The target is large ribosomal subunit protein uL22 from Candidatus Marinimicrobia.

Target sequence: MKAVAKARFIHQSPRKVRQVLDVVRGKQVEQAMNTLHFMPKKAARVIEKTIHSAVANAVNREGSKVNADNLFIETAFCDEGPRSRRFKARAMGRVNIRRRRSSHLTIIVADKEAKN

Starting nanobody, numbered sequentially along the chain: QVQLQESGGGLVQAGGSLRLSCAASGSTSNILVMGWYRQAPGKQRELVAAINNRGSPEYANSVKGRFTISRDNAANTVYLQMNSLKPEDTAVYYCNVLKERTPYLVDDYWGQGTQVTVSS

All structures and effects on binding described here are computed, and none has been tested experimentally.

## Trial 1: L32Q and N52Y

L32Q in CDR1 and N52Y in CDR2 together give a large predicted loss, with no reliable bound structure. In the baseline, Leu32 grazes the target's Val4, Lys6 and Ile108, while Asn52 lies against its Phe77 and hydrogen-bonds to its Asp79. A bulky tyrosine may not fit there, although the more polar Gln32 could also be responsible.

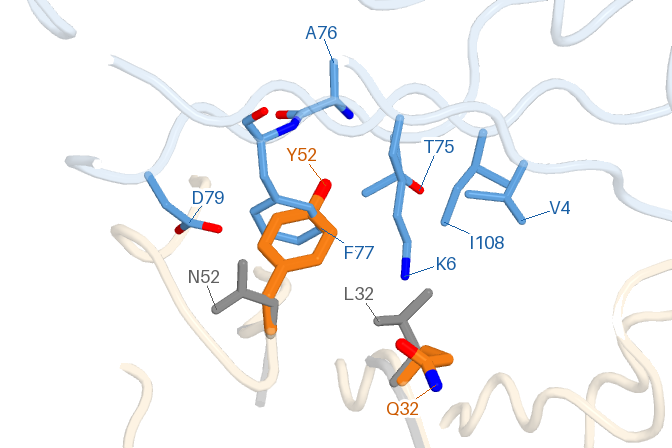
N52Y and L32Q are overlaid on the baseline pose near target Val4, Phe77 and Asp79, with old side chains gray, new ones orange and target residues blue. Throughout, dashed lines are the polar contacts of just the one model drawn; the discussion ignores those that don't recur across predictions.

## Trial 2: E58D and L98K

With E58D in CDR2 and L98K in CDR3, predicted affinity increases. The shorter Asp58 keeps the packing against target Arg25 and Phe77 and the salt bridge to Arg25, and adds a hydrogen bond to the backbone of target Ala76. Leu98 made only glancing contacts, whereas Lys98 forms a salt bridge with target Glu74, despite sitting near the positive target Lys2. Either new polar contact could explain the gain, and both mutations enter the baseline.

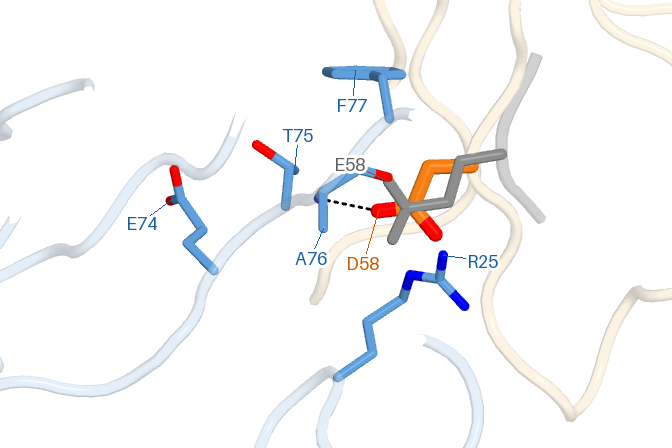
E58D is shown with target Arg25, Ala76 and Phe77.

## Trial 3: L105M and D108E

The modelled interaction gets weaker with the CDR3 mutations L105M and D108E. Met105 still touches target Ala3 and Arg61 but exchanges Glu62 for Met1. Glu108 preserves the salt bridge to target Lys2, yet its longer side chain brings negative charge close to target Glu74, a possible source of repulsion.

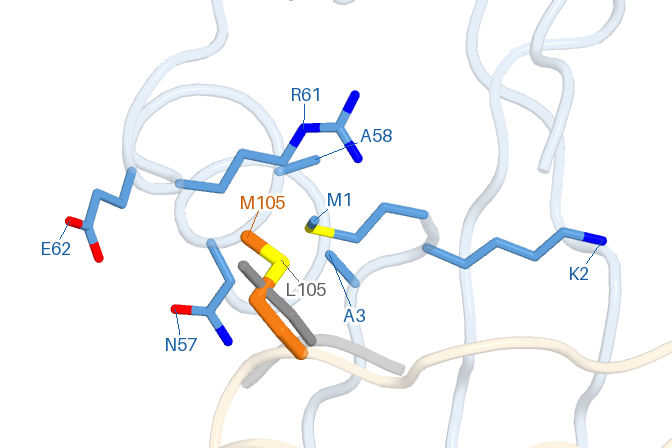
L105M is shown among target Met1, Ala3, Arg61 and Glu62.

## Trial 4: L32V, V33H and V106R

A variant carrying L32V and V33H in CDR1 and V106R in CDR3 comes out far behind in the prediction and cannot be placed dependably on the target. Baseline Val33 rests on target Phe77, and Val106 pairs its backbone with target Lys2 while packing against Lys2 and Val4. Histidine and arginine bring polarity to these largely nonpolar contacts, and arginine may also repel the lysine. Shortening the lightly engaged Leu32 has no separable effect.

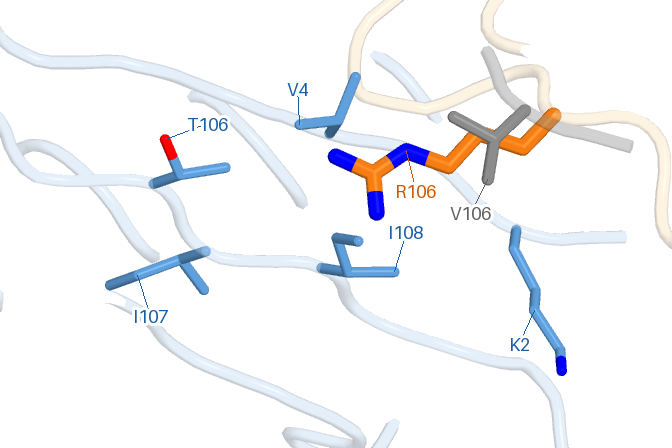
V106R is overlaid on the baseline pose beside target Lys2, Val4 and Ile108.

## Trial 5: R54L, Y104R and D108F

Predicted affinity decreases sharply with R54L in CDR2 plus Y104R and D108F in CDR3, and the binding mode becomes uncertain. The mutations remove an arginine that lies against target Asp79, replace a tyrosine resting on target Asn57 and Arg61, and eliminate the acid paired with target Lys2. Losing that salt bridge and placing a positive charge near Arg61 are both plausible causes.

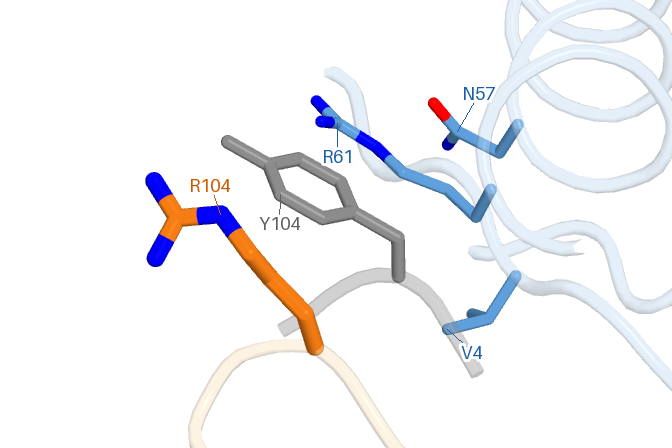
Y104R is superimposed on the baseline pose with target Val4, Asn57 and Arg61.

## Trial 6: K98E, Y104I and D108E

Combining K98E, Y104I and D108E in CDR3 produces a large predicted loss and no credible complex. Charge reversal at binder position 98 would put an acid opposite target Glu74 in place of a salt bridge, and Glu108 approached that same residue in trial 3. This crowding of negative charge may be the problem, though the loss of Tyr104's ring beside target Asn57 and Arg61 could contribute.

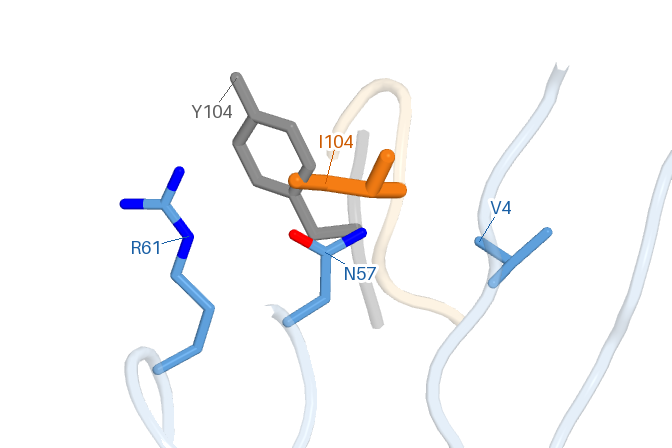
Y104I is laid onto the baseline pose near target Val4, Asn57 and Arg61.

## Trial 7: N53S, S56Y and V106I

N53S and S56Y in CDR2, together with V106I in CDR3, come out behind in the prediction. Binder position 53 has no stable target contact in either form. Ser56 hydrogen-bonds to target Asp79 and the backbone of Cys78, whereas Tyr56 only brushes these residues and Arg18. Ile106 retains the backbone bond to target Lys2 and extends its packing to target Ile108. The clearest cost appears to be giving up the serine's hydrogen bonds with little packing in return.

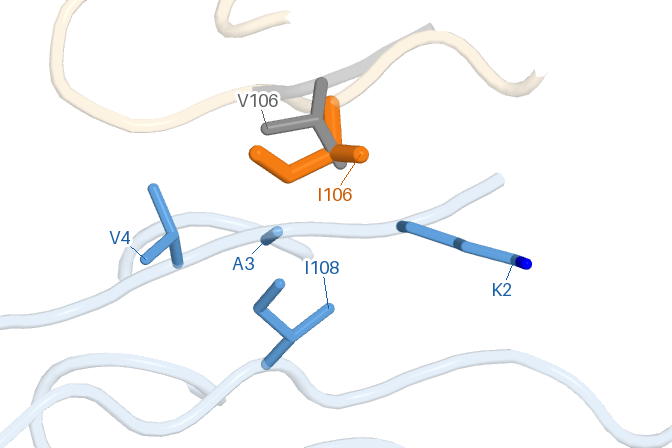
V106I is shown against target Lys2, Ala3, Val4 and Ile108.

## Trial 8: L32W, Y104F and L105W

The modelled interaction gets much weaker with L32W in CDR1 and Y104F and L105W in CDR3, leaving no trustworthy pose. Baseline Leu32 sits near target Val4, and Leu105 fits against target Ala3, Arg61 and Glu62. Tryptophan may be too large for either space. Phe104 merely lacks the tyrosine hydroxyl, but its contribution is not isolated.

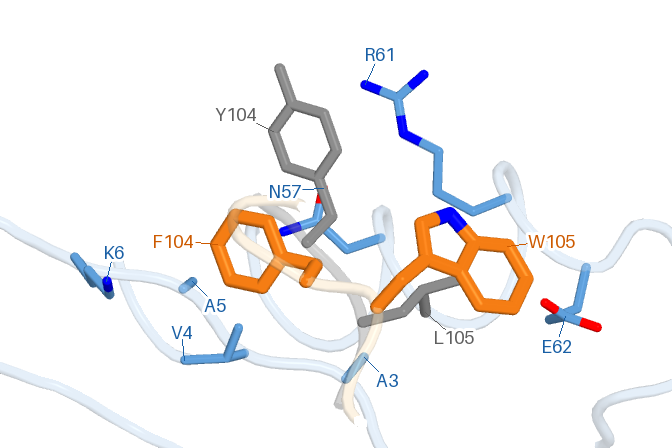
Y104F and L105W are overlaid on the baseline pose near target Ala3, Val4, Asn57 and Arg61.

## Trial 9: R54K and Y104A

R54K in CDR2 and Y104A in CDR3 result in a predicted loss. Lys54 lies against target Asp79 as the arginine did. Ala104 keeps the backbone hydrogen bond to target Val4 and the contact with Asn57 but no longer reaches Arg61, and the binder's Leu105 loses contact with target Ala3. The loss may reflect reduced packing with nothing to compensate for it.

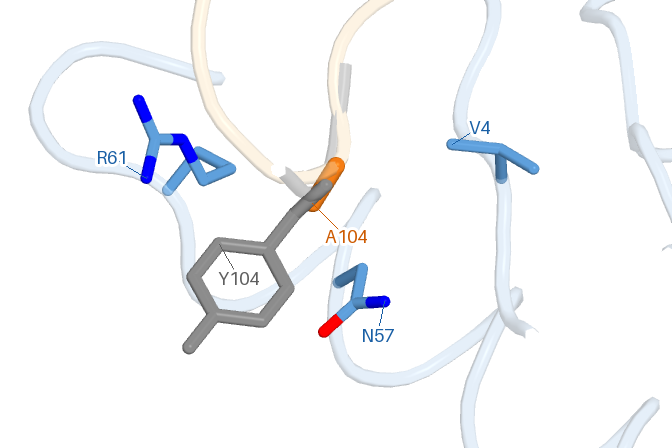
Y104A is shown with target Val4, Asn57 and Arg61.

## Trial 10: S56Y and K98D

Pairing S56Y in CDR2 with K98D in CDR3 greatly decreases predicted affinity, and the complex cannot be modelled with confidence. The mutations remove Ser56's hydrogen bonds to target Cys78 and Asp79 and Lys98's salt bridge to target Glu74. Because Tyr56 still allowed a defined pose in trial 7, suspicion falls mainly on the acid facing Glu74, echoing trial 6.

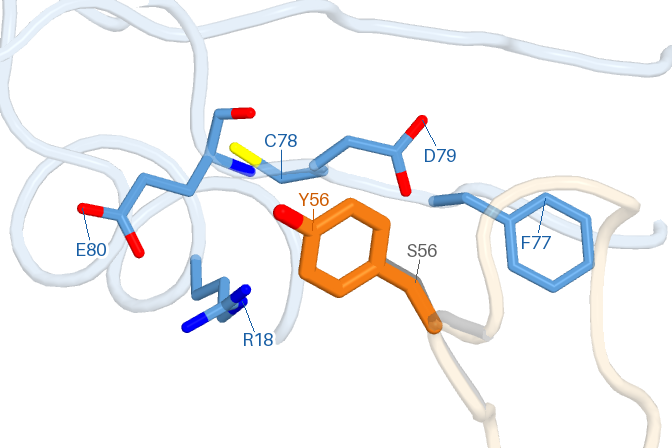
S56Y is superimposed on the baseline pose beside target Arg18, Cys78 and Asp79.

## Trial 11: S56Y and Y104D

Combining S56Y in CDR2 with Y104D in CDR3 gives a predicted gain. Tyr56 again gives up the serine's hydrogen bonds, but now settles against target Arg18. Asp104 loses contact with target Arg61, keeps the backbone bond to Val4 and adds a hydrogen bond to Asn57, which alanine lacked. The earlier losses with Tyr56 suggest that its value depends on the accompanying mutations, or that Asp104 supplies the gain. Both are carried into the baseline.

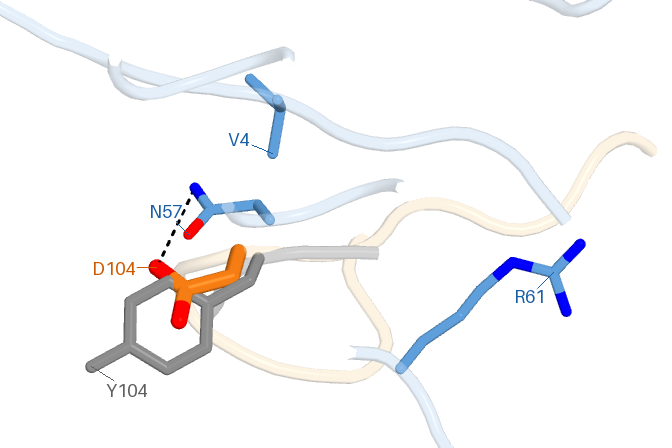
Y104D is shown beside target Val4, Asn57 and Arg61.

## Trial 12: V33S and R54G

With V33S in CDR1 and R54G in CDR2, the modelled interaction gets weaker. Ser33 does not maintain valine's contact with target Phe77, and Gly54 hardly reaches target Asp79. The binder's Val106 also stops packing against target Lys2. Both mutations shrink the contact surface, which probably explains the result.

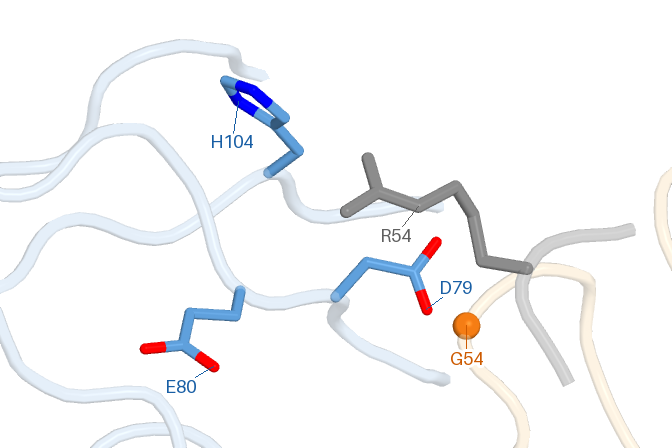
R54G is shown near target Asp79, Glu80 and His104.

## Trial 13: A50W and D104T

Predicted affinity decreases with A50W in CDR2 and D104T in CDR3. Trp50 turns a marginal contact with target Phe77 into packing against both Phe77 and Ala76. However, Thr104 lacks the hydrogen bond to target Asn57, and the binder's Asp58 and Val106 lose packing against target Arg25 and Lys2, respectively. The added ring surface apparently does not offset these changes.

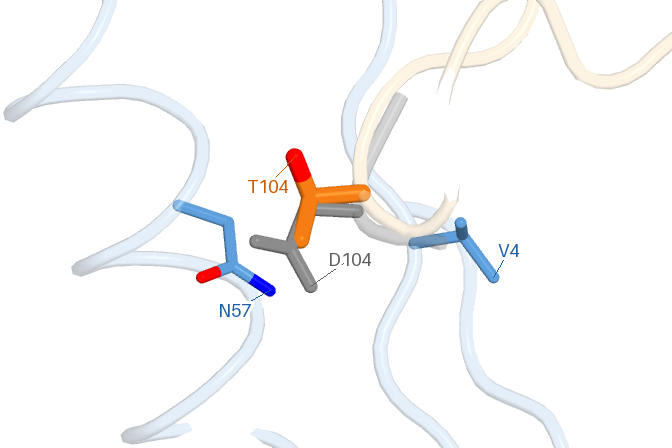
D104T is shown with target Val4 and Asn57.

## Trial 14: K98R and L105R

The CDR3 mutations K98R and L105R come out far behind in the prediction, without a well-defined bound structure. Baseline Lys98 bridges to target Glu74 and touches target Ile108, while Leu105 contacts target Met1, Ala3 and Arg61. Arg105 would introduce positive charge beside Arg61. Arg98 conserves charge, but its larger end group may fit poorly near target Lys2.

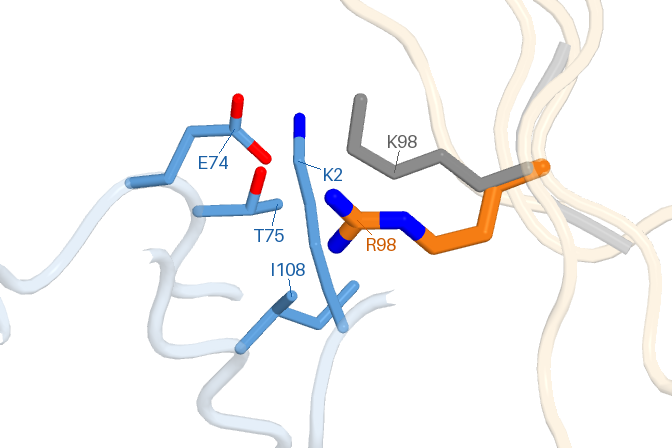
K98R is overlaid on the baseline pose with target Lys2, Glu74 and Ile108.

## Trial 15: L105P and D107Y

A large predicted loss follows L105P and D107Y in CDR3. Binder position 107 makes no persistent target contact before or after. Pro105 retains target Arg61 but loses Met1 and Ala3. The flanking backbone hydrogen bonds also disappear, from Asp104 to target Val4 and from Val106 to target Lys2, as does Asp104's packing against target Asn57. Proline here probably distorts the stretch of CDR3 that pairs with the target strand.

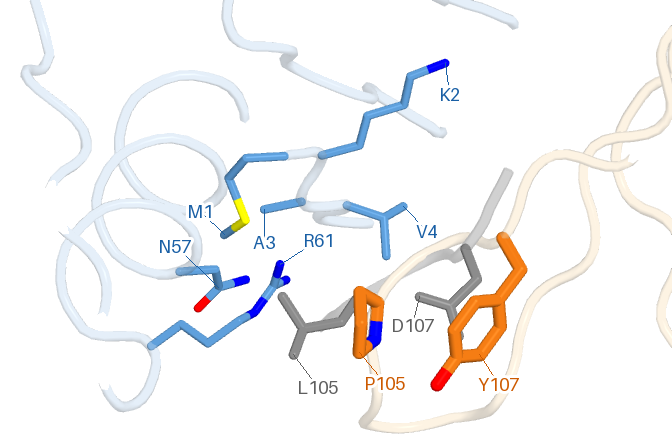
L105P and D107Y are shown near target Met1 to Val4, Asn57 and Arg61.

## Trial 16: R54N, R101S and D104P

The modelled interaction gets stronger with R54N in CDR2 and R101S and D104P in CDR3. Asn54 adds a hydrogen bond to target Asp79, while position 101 remains without a steady contact. Pro104 gives up the hydrogen bond to target Asn57 but still packs there and keeps the backbone bond to target Val4, presumably through its carbonyl. New packing appears from the binder's Tyr56, Glu100 and Val106 to target Phe77, Val4 and Ala3, respectively. Proline may stiffen the loop in a suitable shape, although the individual effects are unresolved. All three mutations are retained.

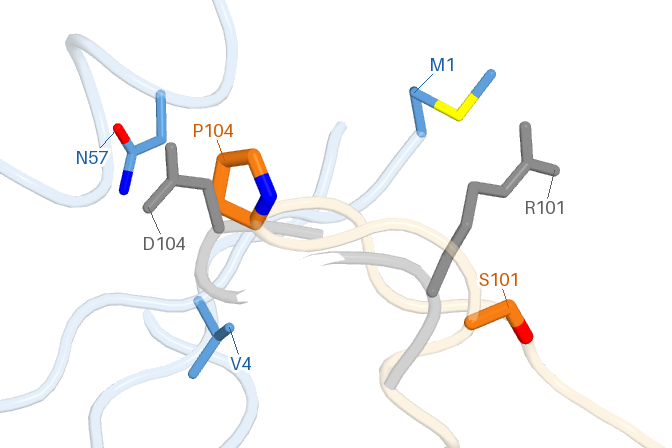
D104P and R101S are shown with target Met1, Val4 and Asn57.

## Final design and target preferences

The best design carries R54N, S56Y, E58D, L98K, R101S and Y104P relative to the start. It comes out far ahead of the starting nanobody in the prediction, and its interface is modelled with moderate confidence.

Final sequence: QVQLQESGGGLVQAGGSLRLSCAASGSTSNILVMGWYRQAPGKQRELVAAINNNGYPDYANSVKGRFTISRDNAANTVYLQMNSLKPEDTAVYYCNVKKESTPPLVDDYWGQGTQVTVSS

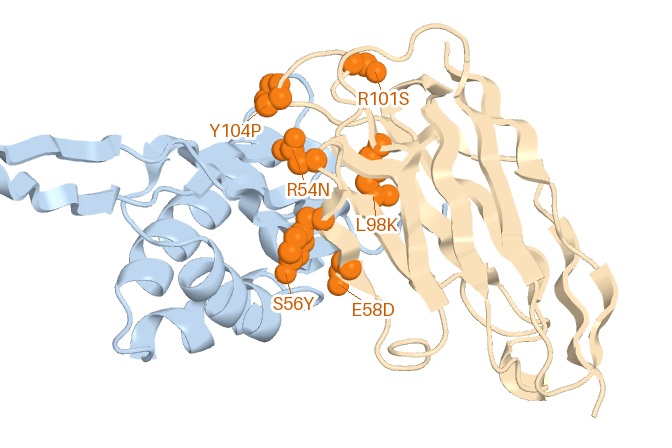
The final complex is shown with the target pale blue, the binder pale orange and side chains that differ from the start as orange spheres.

The predictions favor a CDR3 that pairs with the target's N-terminal strand, through backbone bonds from binder positions 104 and 106 to Val4 and Lys2. Position 104 needs no aromatic ring, since aspartate and proline both appear in predicted gains. Leucine at 105 and valine at 106 supply moderately sized nonpolar packing. Around them, the favored charges are the binder's Lys98, Glu100 and Asp108, facing target Glu74, Lys6 and Lys2, respectively.

A second patch centers on target Phe77 and Asp79. Here the predictions favor nonpolar Val33 against the phenyl ring, compact hydrogen-bonding asparagines at 52 and 54 for Asp79, Tyr56 against target Arg18 and Phe77, and a short acid at 58 for target Arg25.

Because every trial combines mutations, the features to avoid are inferred. The predictions disfavor acids at binder position 98, proline at 105, arginine at 104 to 106, polar replacements for Val33, and large aromatic residues at 32, 50, 52 or 105.